# Antibody edits at the interface with Slr1568

The target is Slr1568 from Synechocystis: MKPEFATVQAWEQADCLMQPALIRTIDHLRQGLESCPWRSRYEEVQEPIPGHRLILENEGQTYGVNIWDLCFQVCFANYQAQPFGDNLPENNQALAVEIDQDLFNDQGEVDWTKLDHKARHCVEVFLAALPTVGHS

The starting antibody Fv, numbered sequentially along each chain: VH: QVQLQQSGAELVRPGTSVKVSCKASGYTDSLYSIQWIKQRPGQGLEWIGVILPQIGLTDYNANFKGKATLTADKSSSIVYMQLSSLTSDDSAVYFCARTVYEPEGYSYYWGQGTTLTVSS VL: DVVMTQTPLSLPVSLGDQASISCSSSQSDPLLLVMSHFHWYLQKPGQSPKLLIYKASNRASGVPDRFSGSGSGTYFTLKISRVEAEDLGVYFCSQSSVFPETFGGGTKLEIK

The two are predicted to dock like this:
């Protein structure tokens, strides 16, 4: 799924948020994966956007998520990252995104505490959705 | 004072392999990356790839896939770049560079460089 | 790959002159532009490159205020208001965050 900006203001706000979102998302993944029984690796991708996928493997099951997809879920109010598994079809639709205005303070500056909290939540939801080992 | 210390100059024969090290100073819980850059004499800079040792993420310039391999020893804070099947085109200065990702800031530092000479 | 086109290739100056170096990016996709950042480096003879400006306009720690960066989208400029002897060397622009990272061809700032 590829975000599209409807206004110059939306583009400017995304420019402020995108790198912080990436940094916090990867850091929360690092911490969450330390206790995760699934084996993790990162894989380069070029489509739809150059970046990386997180790949999780356990007992023949594969699960994963695009890192930019998680970052978009952090930055935008109307975006949900789509985890994938073996043989899942990709459906890439253009989406007019809405900036999560709660990530800015009254001065229009990035609120790093709220952004960090949202990134943590997005990662926790993703990891909590993993199939239970040996019980499924 | 010195934040990235690279291994010394190498003189090697064509067709062999070489392993260059980059030791990051300081202990940190922060996410960081080590990038590698090639500079041939009198020429520009060419990005080789990146490793994030904390999570095992690597990414390579397509021009260096199969040529360069990045690995890390997390316990010693040393990153290695192995160059294989060396030719004279691999003769260059190779830099490692460290980026530290923190909410309050962004840090970017270069090592001193390692000169590689490939000579028959 | 994103091509960074840097001009001029050589910039002869007298000490105290103003200097201006330009860099353009071949990337035009608005999303990829917000995912990438543009930087300026100075490499003095016999040294490694050092960061001058990050994210187009932010001076790195210890960089004098005679250095300024500007620009957005695909066109960026580095300006030096009064060139000093310590400013001589080769300047590179770069883009990061869209792999592979890529550099401009360099601008040699040298005495006339």
């Amino acid at each position: 799924m590829k975000p599209e900006f409807a206004t110059v203001q939306a583009w400017e706000q995304a420019d402020c948020l995108m790198q912080p979102a990436l940094i916090r998302t990867i850091d929360h993944l690092r911490q969450g994966l330390e206790s995760c029984p699934w084996r993790s690796r990162y894989e380069e991708v070029q489509e739809p956007i150059p970046g990386h996928r997180l790949i999780l493997e356990n007992e023949g099951q594969t699960y994963g998520v695009n890192i930019w997809d998680l970052c978009f879920q952090v930055c935008f109010a109307n975006y949900q990252a789509q985890p994938f598994g073996d043989n899942l079809p990709e459906n890439n639709q253009a989406l007019a995104v809405e900036i999560d205005q709660d990530l800015f303070n009254d001065q229009g500056e990035v609120d790093w505490t709220k952004l960090d909290h949202k990134a943590r939540h997005c990662v926790e939801v993703f990891l909590a959705a993993l199939p239970t080992v040996g019980h499924s | 004072q010195v934040q990235l210390q690279q291994s010394g100059a190498e003189l090697v024969r064509p067709g062999t392999s070489v392993k260059v090290s980059c030791k990051a100073s300081g202990y940190t819980d922060s996410l960081y990356s080590i990038q590698w850059i090639k500079q041939r004499p009198g020429q520009g800079l060419e990005w080789i790839g990146v490793i994030l040792p904390q999570i095992g993420l690597t990414d390579y310039n397509a021009n260096f896939k199969g040529k360069a391999t990045l690995t890390a020893d997390k316990s010693s804070s040393i990153v290695y770049m192995q160059l294989s099947s060396l030719t004279s085109d691999d003769s260059a200065v190779y830099f490692c560079a460290r980026t530290v990702y923190e909410p309050e800031g962004y840090s970017y530092y270069w090592g001193q460089g390692t000169t590689l000479t490939v000579s028959s | 790959d994103v091509v960074m086109t840097q001009t001029p290739l050589s910039l002869p100056v007298s000490l105290g002159d103003q200097a201006s170096i330009s860099c353009s990016s071949s990337q035009s996709d608005p999303l990829l532009l917000v995912m990438s950042h543009f930087h300026w480096y100075l490499q003095k003879p016999g040294q490694s490159p050092k960061l001058l400006i990050y994210k187009a306009s932010n001076r790195a720690s210890g960089v004098p205020d005679r250095f300024s960066g500007s620009g957005s989208g695909t066109y960026f400029t580095l300006k030096i208001s009064r060139v000093e002897a310590e400013d001589l060397g080769v300047y590179f622009c770069s883009q990061s965050s869209v792999f592979p990272e890529t550099f401009g061809g360099g601008t040699k700032l040298e005495i006339k």

All structures and binding effects described here are computational predictions, not experimental measurements.

## Heavy-chain loops and their light-chain neighbours

The first step, heavy-chain D29->N + Y101->L + P103->S with light-chain L31->F, ranks far lower than the starting design. The new CDR-H3 residues still meet target I23 and W112, and N29 adds a backbone hydrogen bond to target R30. In CDR-L1, F31 stays among target P3, F5, I49 and F72 but trades K2 for M18. The pose shifts and other contacts with target E44, I49 and H52 disappear, perhaps because the ring fits less well than leucine.

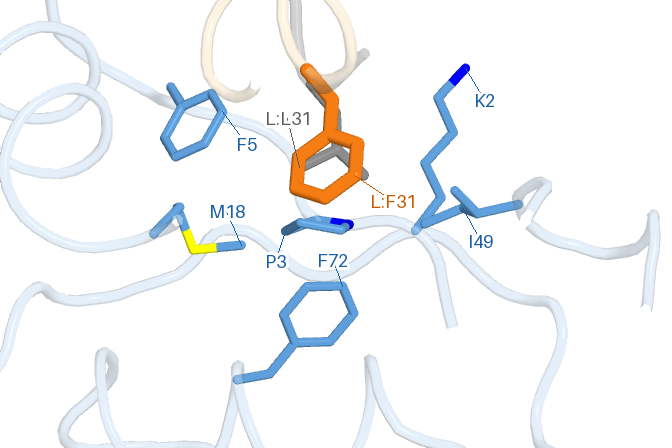
Light-chain L31->F near target F5, I49 and F72, with the old side chain gray, the new one orange and target residues blue. Here and below, any dashes link polar atoms that lie close in one sampled model; some don't hold up in repeat predictions, and the text doesn't count them.

Heavy-chain I55->R + D59->S + Y101->R with light-chain F99->L is strongly disfavored by the calculation, which finds no reliable binding arrangement. In the parent, these positions meet target R30 and Y42, E44 and H52, I23, and H52, respectively. Arginine may be unwelcome beside the positive R30 or the nonpolar I23, but the edits cannot be separated.

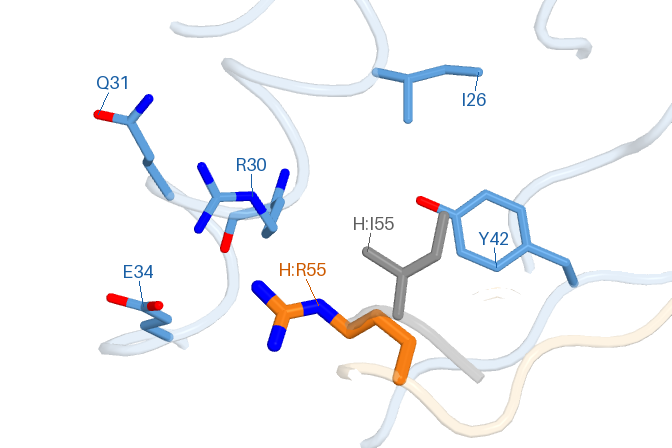
Heavy-chain I55->R, laid onto the parent's pose, near target I26, R30 and Y42.

With heavy-chain I34->D + V100->D, the modelled interface improves, and this design becomes the parent. Neither position, in CDR-H1 and CDR-H3, contacts the target steadily before or after. Elsewhere, heavy-chain I55 gains target I26, while heavy-chain P103 loosens from target W112 and light-chain V34 leaves target F5. The contacts do not explain the gain, which may be indirect.

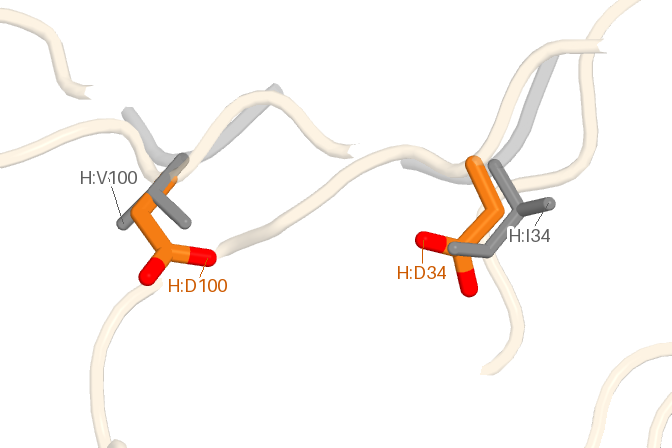
Heavy-chain I34->D + V100->D, with no target residue close enough to be drawn.

## CDR-H1, CDR-H2 and the light-chain loops

Heavy-chain L31->Q + L57->Y with light-chain L31->V + M35->Y ranks far lower, and no convincing complex forms. In the parent, heavy-chain L31 lies against target I23 and I26, and L57 against target Y42 and H52. Light-chain L31 and M35 share target I49, with F72 and W68 among their respective partners. Valine may underfill its site and the tyrosines may crowd theirs.

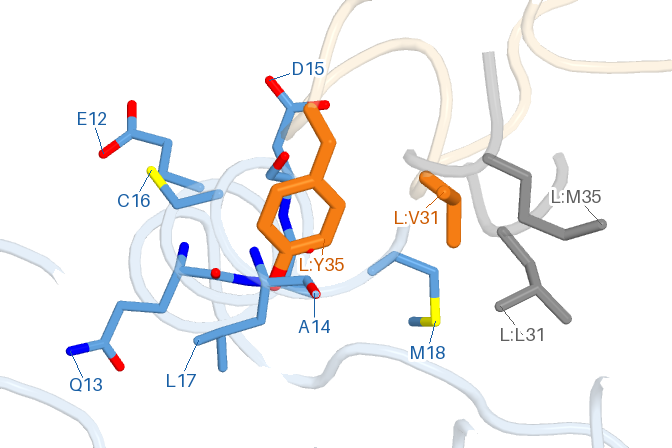
Light-chain M35->Y + L31->V, laid onto the parent's pose, near target A14, D15 and M18.

The calculation also strongly disfavors heavy-chain D29->E + L31->F + L57->Y + Y106->D, leaving the placement uncertain. The parent's D29 makes a backbone hydrogen bond to target R30, and its Y106 rests against target Q19. Losing that ring while enlarging both leucines could upset the fit in several places.

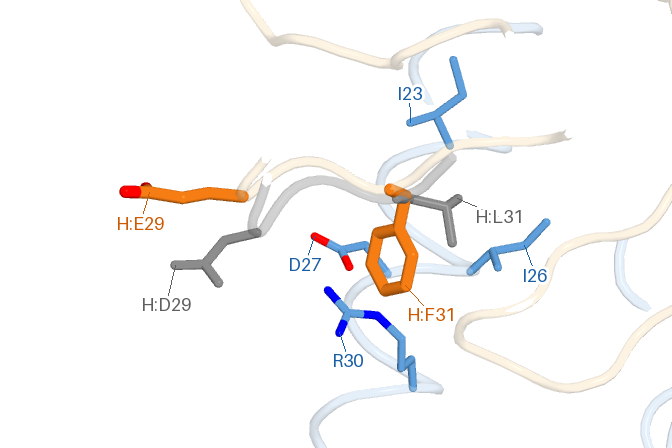
Heavy-chain L31->F + D29->E, laid onto the parent's pose, near target I23, I26, D27 and R30.

Heavy-chain L31->F with light-chain F99->H is predicted to be very harmful. F31 keeps target I26 but exchanges I23 for R30, while the smaller, more polar H99 in CDR-L3 loses steady contact with target H52. The heavy-chain D29 hydrogen bond also goes, as do the contacts of heavy-chain I55 with target I26 and light-chain L32 with target I49. Either edit could be responsible.

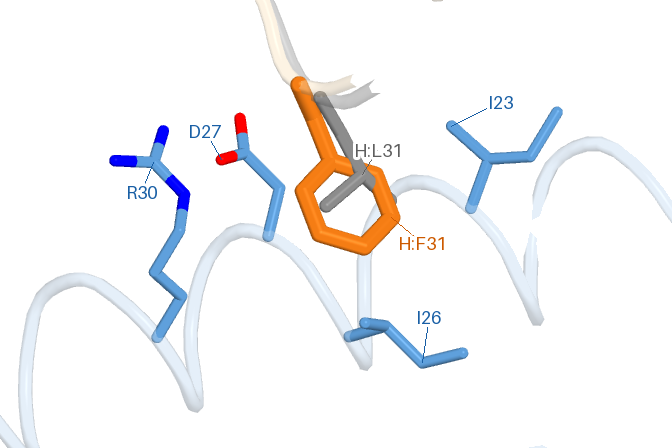
Heavy-chain L31->F near target I23, I26, D27 and R30.

The modelled interface deteriorates sharply with heavy-chain L57->A and light-chain L32->Q + M35->A + F99->W, and no dependable pose emerges. The alanines remove side chains that covered target Y42, H52, I49 and W68. Glutamine puts a polar group where leucine met target I49, and tryptophan adds bulk by target H52. Lost nonpolar surface is a plausible cause.

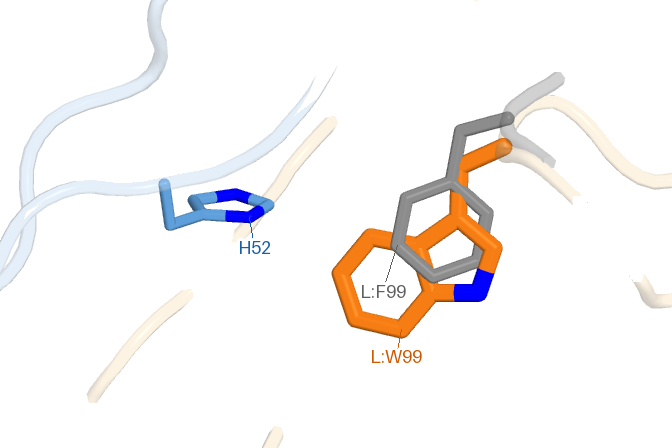
Light-chain F99->W, laid onto the parent's pose, beside target H52.

## CDR-L1 and CDR-H3 along the target helices

Heavy-chain D59->G + Y106->H with light-chain L33->K + V34->K ranks far lower and cannot be placed with confidence. Glycine removes the side chain that hydrogen-bonds to target H52, and histidine alters the contact with target Q19. In the parent, light-chain L33 only grazes target W11 and D15, whereas V34 nestles against target W11, A14, D15 and M18. Lysine might pair with D15, but is probably too long and charged for that mostly nonpolar site.

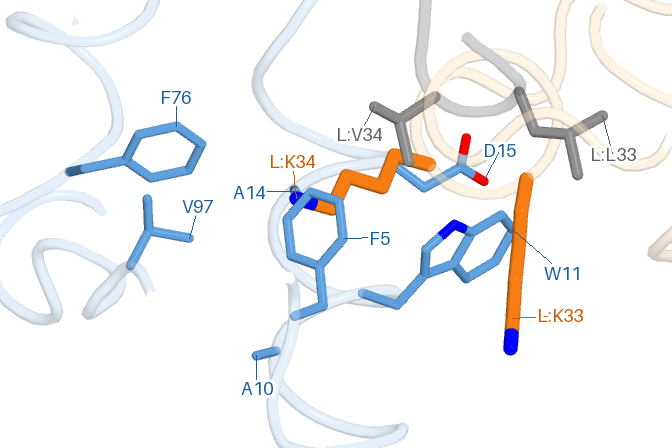
Light-chain V34->K + L33->K, laid onto the parent's pose, near target W11, A14 and D15.

Heavy-chain P103->L with light-chain M35->L + H37->Y + P100->S is favored by the calculation and becomes the parent. Where proline only brushed target W112, L103 lies against both W112 and R24. Light-chain L35 keeps target W68, trades I49 for M18 and adds a backbone hydrogen bond to target Q19. Y37 still touches Q19 but lacks the histidine's hydrogen bond, and position 100 has no steady contact in either form.

Heavy-chain L31 also gains target D27, while light-chain V98 and F99 gain target Q19 and L22, respectively. Broader coverage of this helical surface may explain the result, though no edit is isolated.

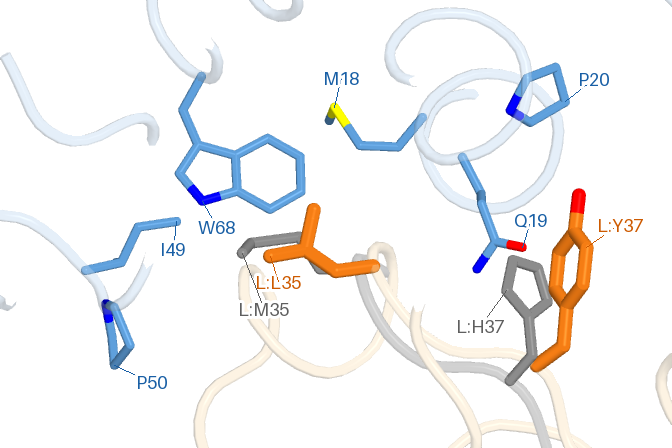
Light-chain M35->L + H37->Y near target M18, Q19 and W68.

Light-chain P30->I + L32->F leaves the ranking about the same, so the parent stays. I30 replaces a backbone hydrogen bond to target W11 with nonpolar contact against W11 and F5, while F32 meets target I49 as leucine did. Heavy-chain Y106 gains a hydrogen bond to target Q19, but light-chain L31 loses target F5. These exchanges seem to balance.

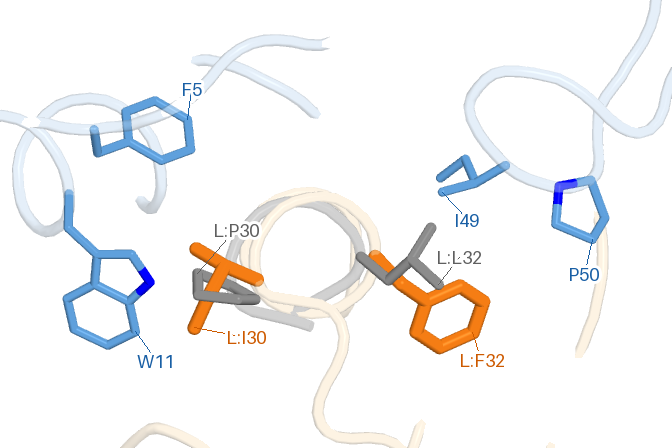
Light-chain P30->I + L32->F near target F5, W11 and I49.

Heavy-chain Q54->V with light-chain L35->I is predicted to be harmless but no advance, and is not kept. V54 still meets target R30. I35 retains target M18 and W68 and adds I49, but loses the backbone bond to Q19. Heavy-chain T58 gains a backbone bond to target H52 as heavy-chain L31 leaves target D27. Both edited sites appear to tolerate a branched aliphatic side chain.

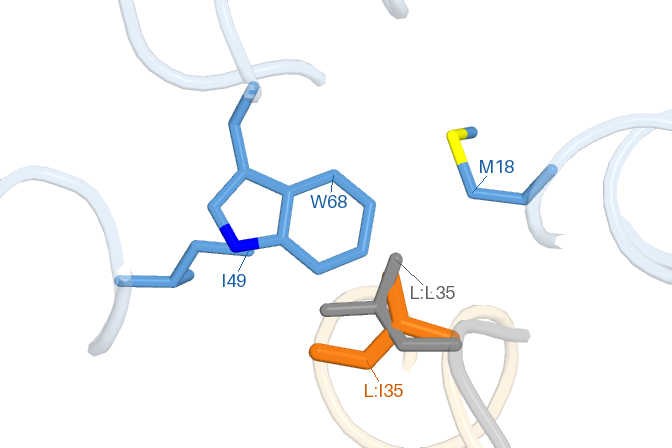
Light-chain L35->I near target M18, I49 and W68.

## Around target R24 and R30

Heavy-chain I55->R + L103->F ranks far lower, with no trustworthy pose. The parent's I55 sits against target I26, R30 and Y42, and its L103 against target R24 and W112. Both designs carrying R55 fare badly, consistent with repulsion from R30, although neither tests it alone.

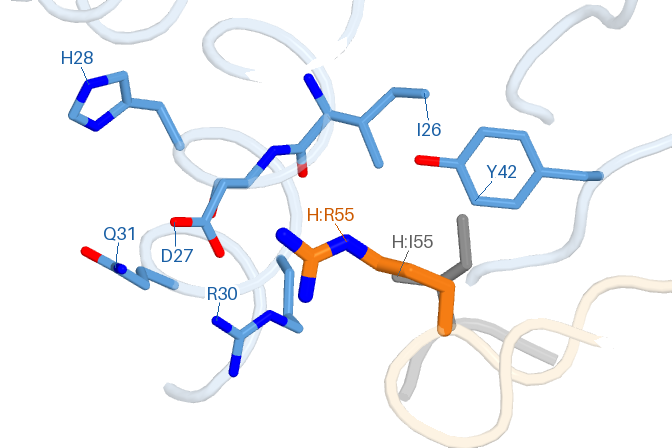
Heavy-chain I55->R, laid onto the parent's pose, near target I26, R30 and Y42.

The calculation is roughly indifferent to heavy-chain L31->D + L103->F, and the parent stands. D31 keeps target I23, loses I26 and forms a salt bridge with R24, perhaps offset by the nearby negative D27. F103 adds target P20 to R24 and W112. Other heavy-chain contacts appear with target I26, Y42 and Q19, while light-chain L35 loses its bond to Q19 and F99 leaves I26. Since F103 is tolerated here, R55 is the likelier problem in the preceding step.

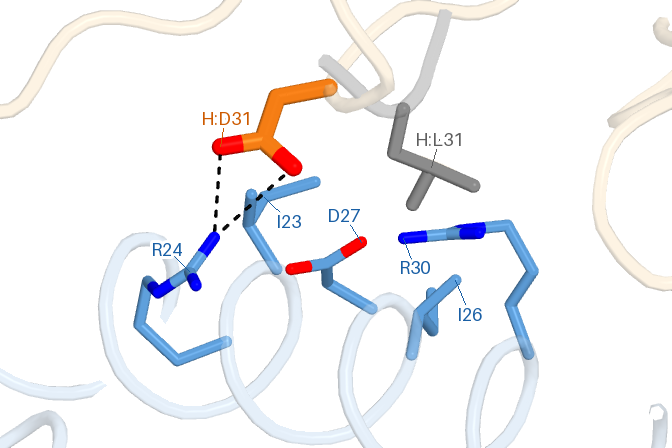
Heavy-chain L31->D near target I23, R24 and D27.

With heavy-chain I55->Y + E104->L, the modelled interface deteriorates. Y55 retains target I26, R30 and Y42 and hydrogen-bonds to the I26 backbone, while L104 touches target W112 as glutamate did. Light-chain P30 gains target F5, but light-chain V98 loses target Q19 and I23, and F99 loses L22. The new bond apparently does not make up for the looser CDR-L3.

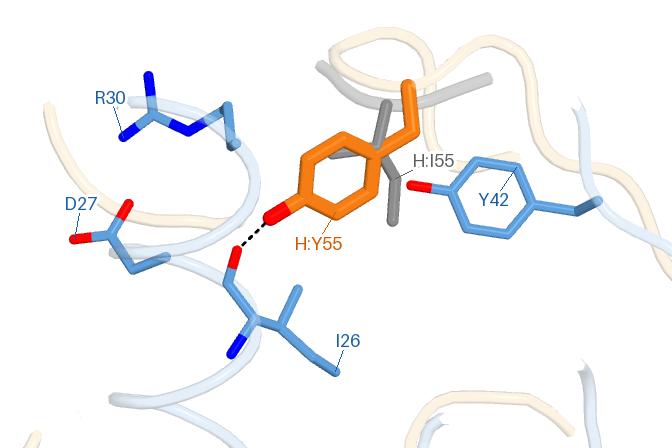
Heavy-chain I55->Y near target I26, R30 and Y42.

Heavy-chain Q54->K with light-chain D29->Q + P30->V + L35->M ranks about level with the parent and is not carried forward. K54 still touches target R30, now with a like charge, and Q29 turns a salt bridge with target K2 into a hydrogen bond. V30 gives up its backbone bond to lie against target F5 and W11. M35 keeps target W68 and the Q19 bond, exchanging M18 for I49 and F72. Light-chain L32 and V34 gain target P50 and F5, while F99 loses I26. Added nonpolar contact may compensate for poorer charge pairing.

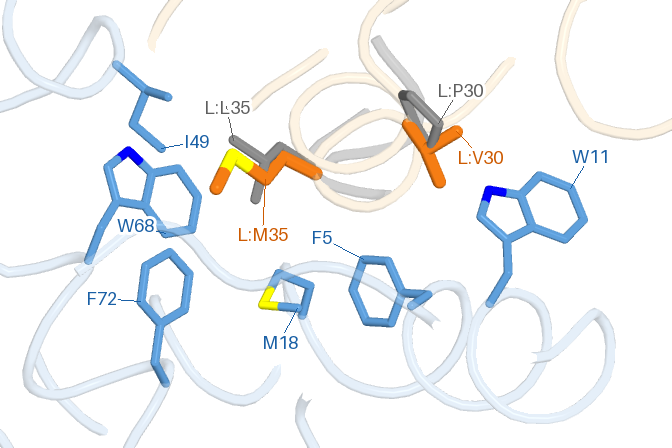
Light-chain L35->M + P30->V near target F5, W11, I49 and W68.

## The interface as a whole

The best design carries heavy-chain I34->D + V100->D + P103->L and light-chain M35->L + H37->Y + P100->S. It ranks far higher than the start, and its interface is predicted with confidence.

Its sequence is: VH: QVQLQQSGAELVRPGTSVKVSCKASGYTDSLYSDQWIKQRPGQGLEWIGVILPQIGLTDYNANFKGKATLTADKSSSIVYMQLSSLTSDDSAVYFCARTDYELEGYSYYWGQGTTLTVSS VL: DVVMTQTPLSLPVSLGDQASISCSSSQSDPLLLVLSYFHWYLQKPGQSPKLLIYKASNRASGVPDRFSGSGSGTYFTLKISRVEAEDLGVYFCSQSSVFSETFGGGTKLEIK

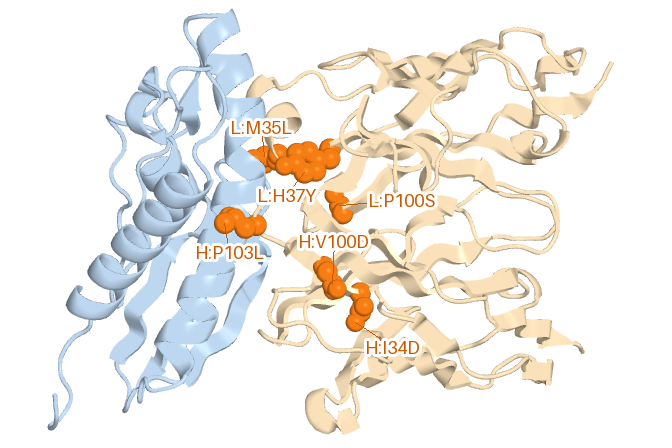
The final complex, with the target pale blue, the binder pale orange and side chains that differ from the start as orange spheres.

The predictions favor medium-sized nonpolar side chains in CDR-L1: light-chain L31 against target F5, I49 and F72, V34 against target W11, A14 and M18, and leucine, isoleucine or methionine at 35 against target W68. In CDR-L3, light-chain V98 and F99 cover target Q19, L22, I23 and I26, with F99 also reaching H52 and W68.

The favored heavy chain places aliphatic I55 and L57 over target I26, R30, Y42 and H52, Y101 against target I23, and leucine or phenylalanine at 103 against target R24 and W112. Polar support comes from heavy-chain D59 bonding to target H52 and heavy-chain K65 pairing with target E44. Heavy-chain 54 and light-chain 29, 30 and 32 allow some variety, and heavy-chain 31 accepts aspartate, at least alongside F103.

The calculation disfavors designs with arginine or tyrosine at heavy-chain 55, phenylalanine at heavy-chain 31, lysines at light-chain 33 and 34, or much smaller or larger residues at heavy-chain 57 and light-chain 35. Every design replacing light-chain L31 or F99 also ranks far lower. Because these edits all come in groups, each warning is an inference, but together they favor keeping the nonpolar fit intact over adding an isolated hydrogen bond.